# Mutating a minibinder against an ACT domain-containing protein

The starting design is a helical minibinder of 70 residues, modelled against an ACT domain-containing protein from Pseudomonadota.

Target sequence: MPKDFVVTFVARDRPGLVDLMSEVVTAHGGNWLESRMARLAEKFAGIVRVQAPDDKAEAMADALANLSDHGFRVTVEEARTEETAEAGKVLNLEILGPDQPGIVHEISHCLAEHKVSVEELETSLEDAPFAGGKLFRAALTLHLPAGLSEDSLADALEEIGSAVMVDVTFGTPN

Starting binder: DKRREYLIKLLKINLAKARELIETRGPKKEFYRVYDKLEELLELIKGDKESYRIAKVFIFYHAHLFEESQ

Predicted complex (target, then binder):
């Protein structure tokens, strides 16, 4: 019975970080399943789901944790081996507006109140094309619970958008 | 394309005028003349979806800031 682990890490960005982690996984007969990773500023960070044979799983987890000796800040947690079945609607959301404190909080609070899961959230700042200051952008992939009306969520988010002066646009489902 | 670039330049100029009126707490009448021009430009650039969305939220934002400054 293979075991799954979720690995989170942050390190100073340098070549070879993924190679180091993947080498540990391969050395224990493990498999790299899914992951999300990115560089922000001088850091590289991410989350990885890996799988190992039952007789090698604990050794692999320990070896991954010991990457802390190589400039990683890392955590390793056991997870279920079973994948979640597709459960609800997927909705893409784009937000843009003048950079102001609290935009992410207001949007995420609304999502939490409606029990919407955030699968992915990407944000950026850029120079505003028409005015001084910064343009804030966010792109979200959402999982809606069964029974939640897309229209009711859209209405709630548009109301929040008006309050924090952002444009809220819904994309095509994946 | 050249028309779109020209409209974007006009948006920048008029948003800068709006910002100056906000900072100096300028006359309400003058601000709303600039605001009316911005709304005209917004309608003209409507075919450029990206620019339209950005201009719309920033025009609204400048109106909010002006009202707060009064």
């Amino acid at each position: 019975m293979p075991k799954d682990f979720v690995v989170t890490f942050v390190a100073r960005d340098r070549p070879g970080l993924v190679d180091l982690m993947s080498e540990v996984v391969t050395a224990h007969g493990g498999n790299w399943l899914e992951s999300r990773m990115a560089r922000l500023a001088e850091k590289f960070a991410g989350i990885v789901r890996v799988q190992a044979p039952d007789d090698k799983a604990e050794a692999m987890a320990d070896a991954l944790a010991n990457l802390s000796d190589h400039g990683f800040r890392v955590t390793v947690e056991e997870a279920r081996t079973e994948e979640t079945a597709e459960a609800g609607k997927v909705l893409n959301l784009e937000i843009l507006g003048p950079d102001q404190p609290g935009i992410v909080h207001e949007i995420s609070h609304c999502l939490a109140e409606h029990k919407v899961s955030v699968e992915e959230l990407e944000t950026s700042l850029e120079d505003a094309p028409f005015a001084g200051g910064k343009l804030f952008r966010a792109a979200l992939t959402l999982h809606l619970p069964a029974g939640l009306s897309e229209d009711s969520l859209a209405d709630a988010l548009e109301e929040i958008g008006s309050a924090v002066m952002v444009d809220v646009t819904f994309g095509t489902p994946n | 394309d050249k028309r779109r670039e020209y409209l974007i330049k006009l948006l920048k100029i008029n948003l800068a005028k709006a910002r100056e009126l906000i900072e100096t707490r300028g006359p309400k009448k003058e601000f709303y003349r600039v605001y009316d021009k911005l709304e005209e430009l917004l309608e003209l650039i409507k075919g450029d979806k990206e620019s339209y969305r950005i201009a719309k939220v920033f025009i609204f934002y400048h109106a909010h800031l002006f009202e707060e400054s009064q």

The binder's third helix lies across the target's strands and neighbouring loops, with a charged patch at one end and aromatic side chains toward the other. Its first helix meets the target loop carrying Phe130 and Ala131.

Every structure and outcome here comes from computation, with nothing measured in the lab. Mutations are always in the binder, and each variant is compared with the parent, the best design up to that point.

## Leu15Trp

Does Leu15Trp bind at least as well as the parent?

Prediction: Yes, it roughly matches it.

Leu15, on helix 1, rests against target Phe130. Tryptophan keeps that contact and reaches target Ala131, while binder Ser51 also meets Phe130. There seems to be room for a large ring, but it brings no clear benefit, and the parent stays.

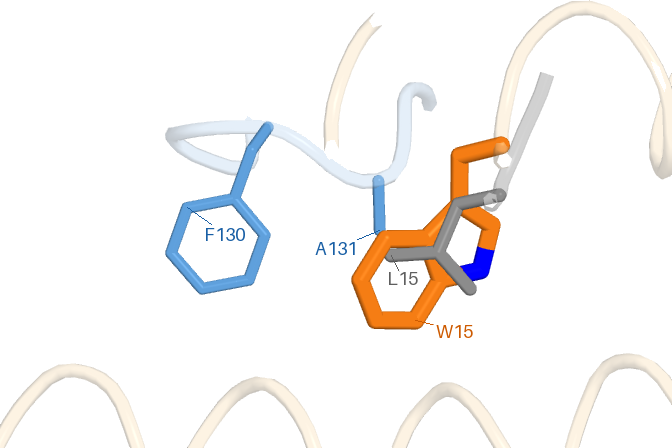
Leu15Trp beside target Phe130 and Ala131, with the old side chain in gray, the new one in orange and target residues in blue. These views use one predicted model apiece and draw its polar contacts as dashes; the text counts only contacts that most of the models share.

## Phe58Leu

How does Phe58Leu change binding?

Prediction: It erodes binding severely.

Phe58, on helix 3, spans target Gly97, Pro98, Ala128, Ala131 and Leu135. Leucine touches only Phe130 and Leu135, and neighbouring binder Val57 loses target Pro98 and Val166. Hydrophobicity alone seems insufficient: the broad, flat ring probably bridges surfaces that leucine cannot.

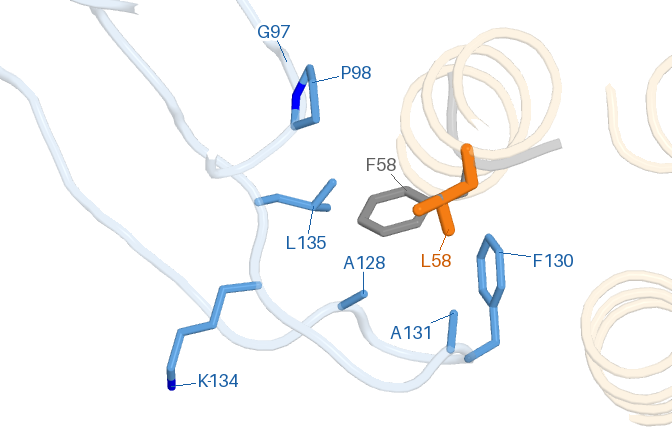
Phe58Leu among target residues including Gly97, Pro98, Phe130 and Leu135.

## Leu11Asp and Phe58Leu

Is binding lower or higher after Leu11Asp with Phe58Leu?

Prediction: Much lower.

The variant has no reliable bound position. Aspartate puts a charge where Leu11, on helix 1, covered the nonpolar ring of target Phe130. That looks unfavorable, but Phe58Leu is already very costly alone, so the aspartate's share is unknown.

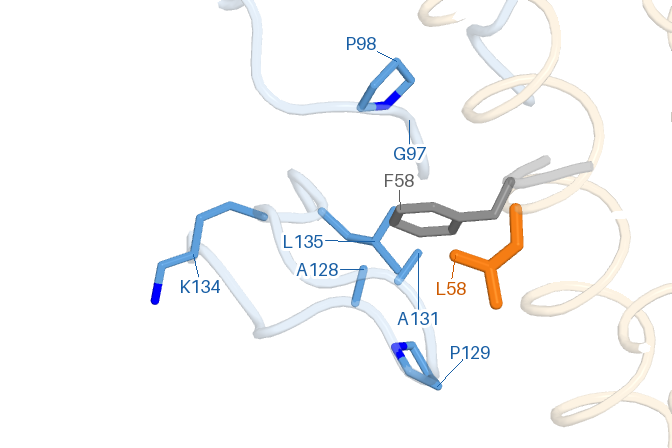
Phe58Leu with target Gly97, Pro98, Ala128 and Leu135.

## Leu10Gln

True or false: would Leu10Gln cost the binder some binding?

Prediction: False; it gains binding.

Neither leucine nor the more polar glutamine makes lasting contact with the target from this spot on helix 1, so the contacts do not explain the gain. Gln10 is carried forward in the new parent.

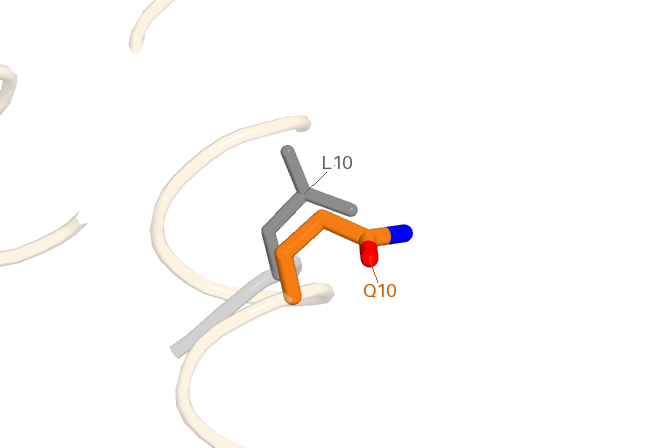
Leu10Gln, with no target residue near enough to draw.

## Arg19Ala and Phe58Tyr

Can Arg19Ala with Phe58Tyr equal or beat the parent?

Prediction: No, it falls short.

Trimming Arg19 on helix 1 removes its contact with target Gly132. Tyr58 keeps most of phenylalanine's partners but loses target Gly97, and binder Tyr61 loses target Gln100. The added hydroxyl may fit poorly in this largely nonpolar site, though either mutation could be responsible.

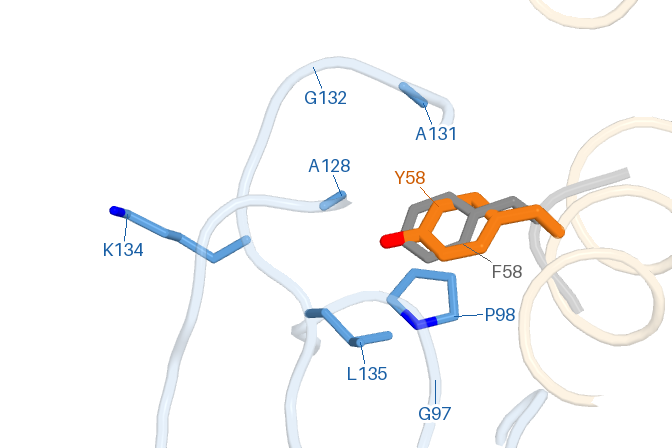
Phe58Tyr near target Gly97, Pro98, Ala131 and Leu135.

## Phe60Pro and Tyr61Ala

What do Phe60Pro and Tyr61Ala together do to binding?

Prediction: They weaken it sharply.

Both helix 3 rings lean on target Met165, and Tyr61 also covers Pro98 and Gln100. Neither replacement holds a contact. Losing that much surface is a plausible cause, and proline may also distort the helix, but the two effects cannot be separated.

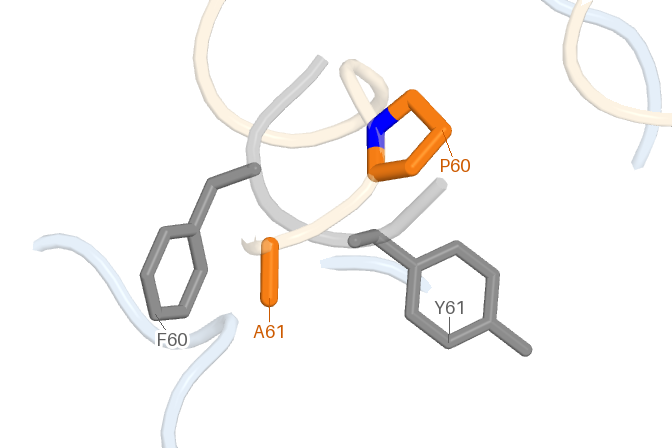
Tyr61Ala and Phe60Pro, with the old binder laid onto the new pose and no target residue close enough to show.

## Val57Pro and His62Arg

Does binding go down or up after Val57Pro and His62Arg?

Prediction: Up.

Both sit on helix 3. Pro57 retains valine's contacts with target Gly97, Pro98 and Val166, dropping Asp167. His62 had no steady partner, whereas the longer arginine donates a hydrogen bond to the backbone of target Ala131. That bond may outweigh the packing lost here and at binder Ile54 and Phe60, although neither mutation is tested alone. Both join the parent.

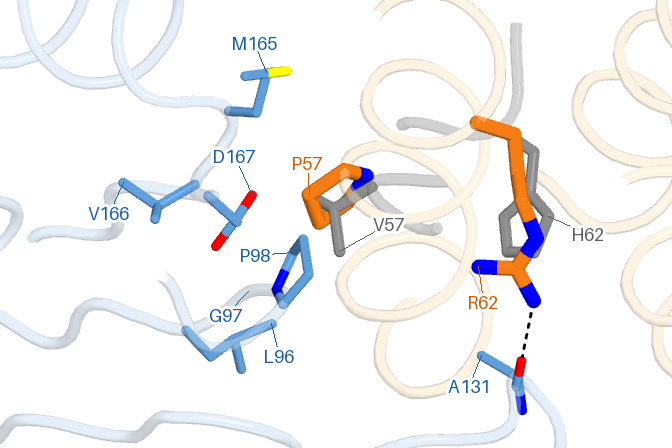
Val57Pro and His62Arg with target Gly97, Pro98, Ala131 and Val166.

## Arg53Thr and Phe58Met

Is it true that Arg53Thr with Phe58Met would sacrifice binding?

Prediction: True, a great deal is lost.

Arg53, on helix 3, forms salt bridges with target Glu94 and Asp167 and a hydrogen bond to Thr169. Short, neutral threonine makes none of them. Met58 keeps target Gly97 and Pro98 and finds Met165, but leaves Ala128, Ala131 and Leu135. The binder settles in a different position, perhaps because two anchors change at once.

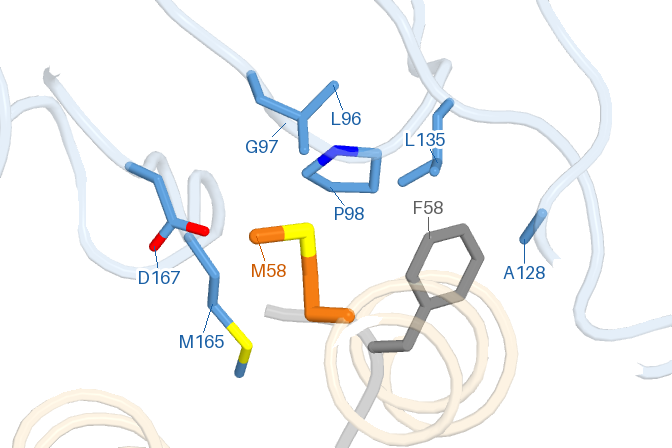
Phe58Met with target Gly97, Pro98, Leu135 and Met165.

## Leu11Phe and Arg19Tyr

Does the variant with Leu11Phe and Arg19Tyr reach the parent's level of binding?

Prediction: No, it falls far short.

Leu11 sits firmly against target Phe130, but the bulkier phenylalanine only grazes it. Arg19 was just brushing target Gly132 and Gly133, and tyrosine finds no steady partner. Binder Ser51, Arg53 and Phe58 each lose a contact too, suggesting that the new rings on helix 1 disturb how helix 3 sits.

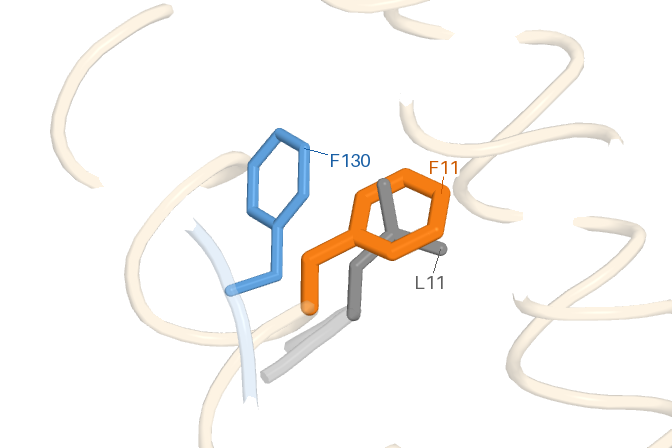
Leu11Phe next to target Phe130.

## Glu50Tyr

How does Glu50Tyr affect binding?

Prediction: It undermines binding badly.

No dependable bound arrangement emerges. Glu50, on helix 3, has no steady contact in this parent, so the contacts do not readily explain the drop. It does pair with target Arg137 in the starting design, hinting that a negative charge is useful here.

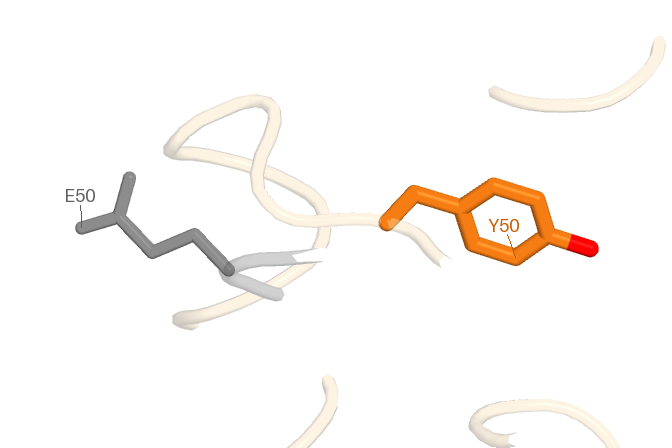
Glu50Tyr, with the variant laid onto the parent's pose and no target residue within drawing range.

## Pro57Trp and Phe58Leu

Is binding weaker or stronger with Pro57Trp and Phe58Leu?

Prediction: Far weaker.

The binder's placement becomes uncertain. Compact Pro57 lies against target Gly97, Pro98 and Val166, where tryptophan may be too large. However, Phe58Leu was very damaging by itself in an earlier parent and could account for the result.

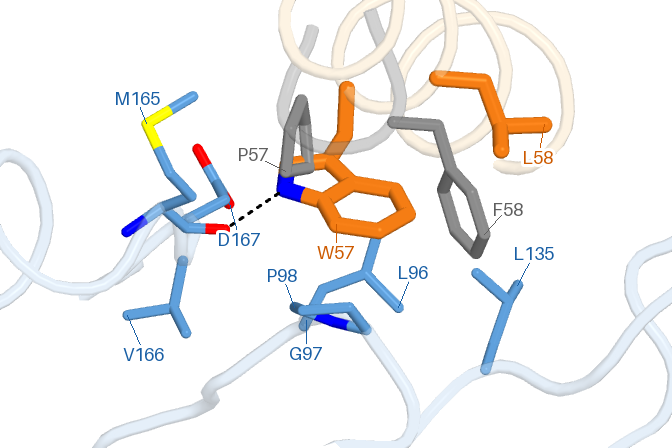
Pro57Trp and Phe58Leu with target Gly97, Pro98, Leu135 and Val166.

## Lys12Arg and Pro57Asn

True or false: would Lys12Arg with Pro57Asn give up some binding?

Prediction: True, and the loss is large.

There is no trustworthy pose to inspect. Arginine preserves the charge of Lys12, which lies along target Phe130 from helix 1, but changes its shape. Asparagine brings a polar amide to the nonpolar contact at target Pro98 and Val166. That seems the likelier problem, though neither change is isolated.

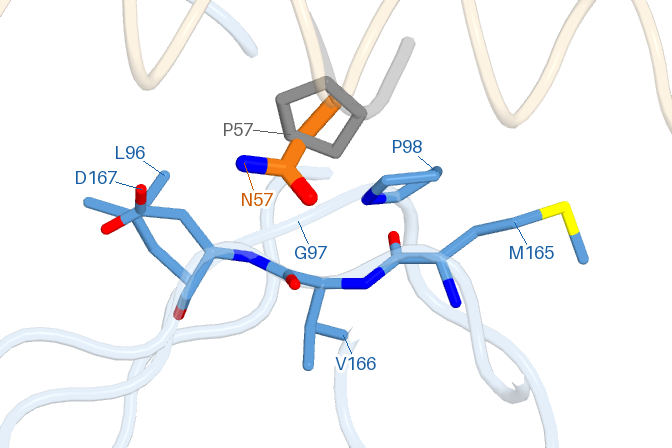
Pro57Asn, laid onto the parent's pose, near target Gly97, Pro98 and Val166.

## Leu15Phe and Phe60Ala

Is the Leu15Phe and Phe60Ala variant at least as good as the parent?

Prediction: Yes, and it surpasses it.

Phe15 touches target Phe130 and Ala131, as leucine does in the parent. Position 60 only skims target Met165 before and after, so its ring appears dispensable. Phenylalanine might fit the loop more snugly, but the partners are unchanged and tryptophan gave no gain earlier, so the cause remains open. Both mutations are kept.

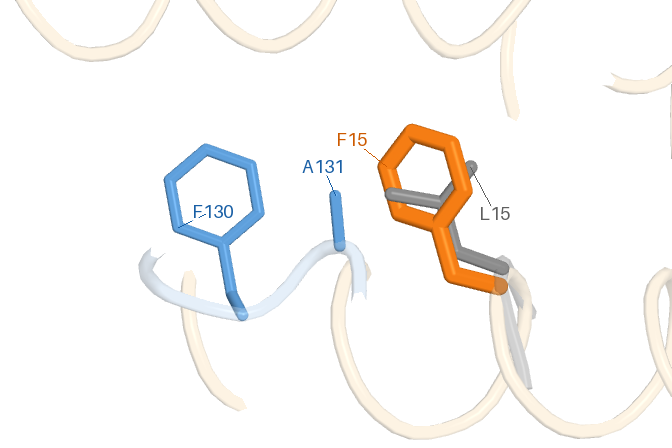
Leu15Phe beside target Phe130 and Ala131.

## Arg53Tyr

What happens to binding with Arg53Tyr?

Prediction: It drops steeply.

Tyrosine still touches target Asp167 and Thr169, but both salt bridges, the hydrogen bond and the Leu96 contact disappear. Binder Glu50 also loses the salt bridge it makes with target Arg137 in this parent. Bulk apparently cannot replace a positive charge at this acidic patch.

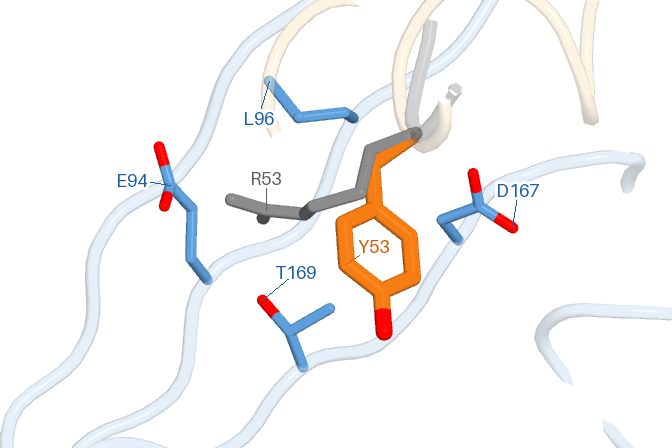
Arg53Tyr facing target Glu94, Leu96, Asp167 and Thr169.

## Phe15Met and Ser51Glu

Do Phe15Met and Ser51Glu lower or raise binding?

Prediction: They lower it.

Met15 keeps target Phe130 but loses Ala131. On helix 3, little Ser51 tucks against Phe130, a contact the larger, charged glutamate does not keep. Binder Ile8 also loses Phe130, while Phe58 trades Ala131 for it. Together, the mutations seem to loosen the fit around this loop.

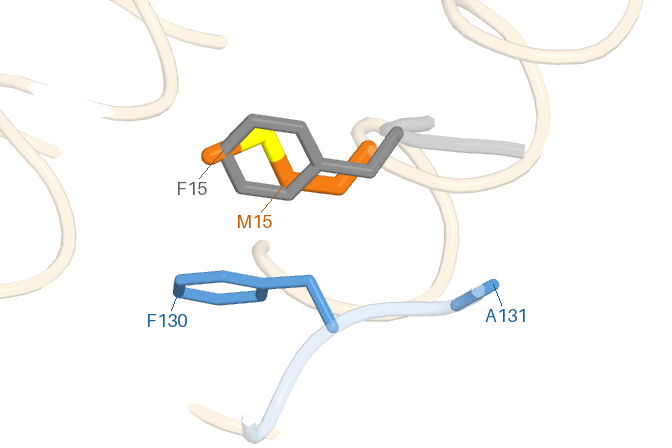
Phe15Met alongside target Phe130 and Ala131.

## Arg53Gln

Is it true that Arg53Gln would cost some binding?

Prediction: True, it costs a lot.

The variant finds no convincing position on the target. Glutamine can form hydrogen bonds, but it is shorter than arginine and cannot form salt bridges with target Glu94 and Asp167. As with tyrosine and threonine, missing charge is a likely explanation.

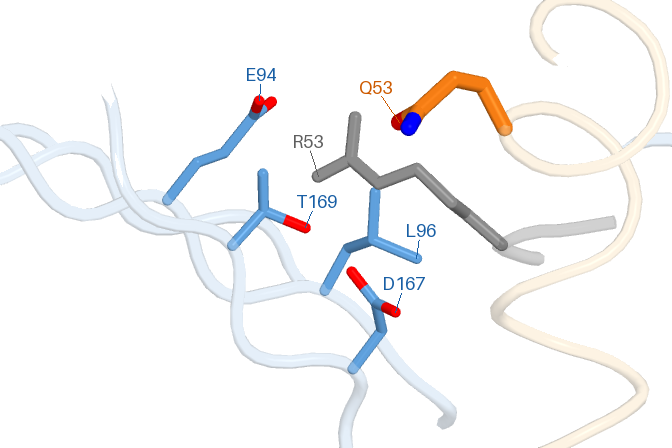
Arg53Gln, laid onto the parent's pose, with target Glu94, Asp167 and Thr169.

## Phe58Val

Does Phe58Val bind as well as the parent or better?

Prediction: No, it falls well behind.

Valine retains only target Ala131, giving up Gly97, Pro98, Ala128 and Leu135. Farther along the helix, binder Glu50 loses target Arg137, and binder Arg53 sits near that like charge. Leucine brought the same two arginines together, so underfilling this site may unsettle the charged patch too.

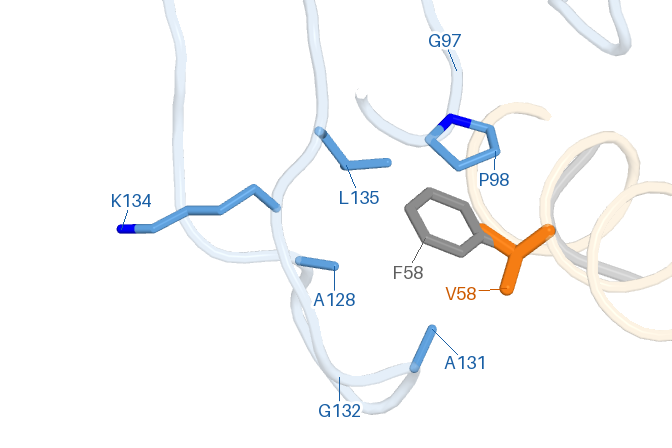
Phe58Val amid target Gly97, Pro98, Ala131 and Leu135.

## Ala55Asp and Arg62Val

How do Ala55Asp and Arg62Val alter binding?

Prediction: They erode it heavily.

The bound arrangement is no longer well defined. Aspartate introduces a charge where Ala55, on helix 3, nestles against target Phe130. Valine cannot supply Arg62's hydrogen bond to the target's Ala131 backbone. Either could contribute.

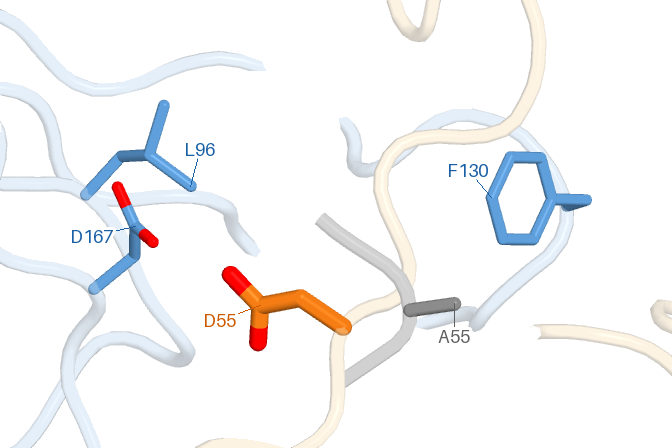
Ala55Asp, laid onto the parent's pose, near target Leu96, Phe130 and Asp167.

## What this target wants

The best design overall carries Leu10Gln, Leu15Phe, Val57Pro, Phe60Ala and His62Arg. Its interface is modelled with confidence, and it is predicted to bind far better than the starting design.

Final binder: DKRREYLIKQLKINFAKARELIETRGPKKEFYRVYDKLEELLELIKGDKESYRIAKPFIAYRAHLFEESQ

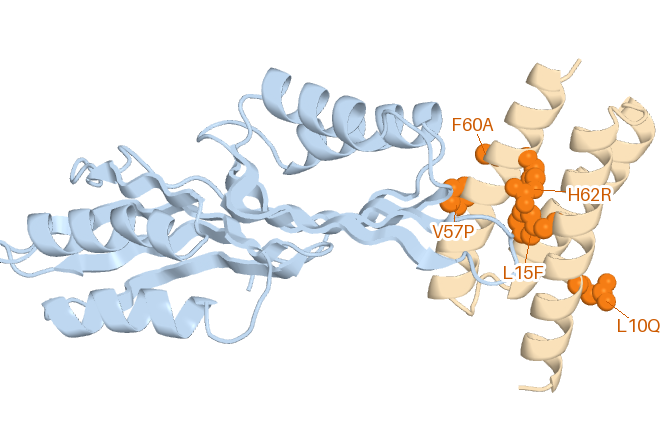
The whole final complex, with the target in pale blue, the binder in pale orange and side chains that differ from the start as orange spheres.

The predictions most clearly favor two anchors on the binder's third helix. Position 53 calls for arginine, whose reach and charge engage target Glu94, Asp167 and Thr169. Position 58 calls for phenylalanine, spanning the surface from target Pro98 to Ala131 and Leu135. Glutamate at binder position 50, opposite target Arg137, is also favored over tyrosine.

Around target Phe130, the modelled fit is a close, mostly nonpolar cradle of binder Ile8, Leu11, Lys12, Phe15, Ser51, Ile54 and Ala55. With less certainty, since they were tested in pairs, the predictions also favor a compact nonpolar residue at binder position 57, tyrosine at 61 over target Pro98 and Met165, and arginine at 62 for the Ala131 backbone. Binder position 60 can be small, and Gln10 helps without a steady target contact.

The predictions argue against neutral residues at binder position 53 and smaller aliphatic ones at 58. More tentatively, they discourage new acidic groups beside target Phe130 and extra bulk at binder positions 11 and 57.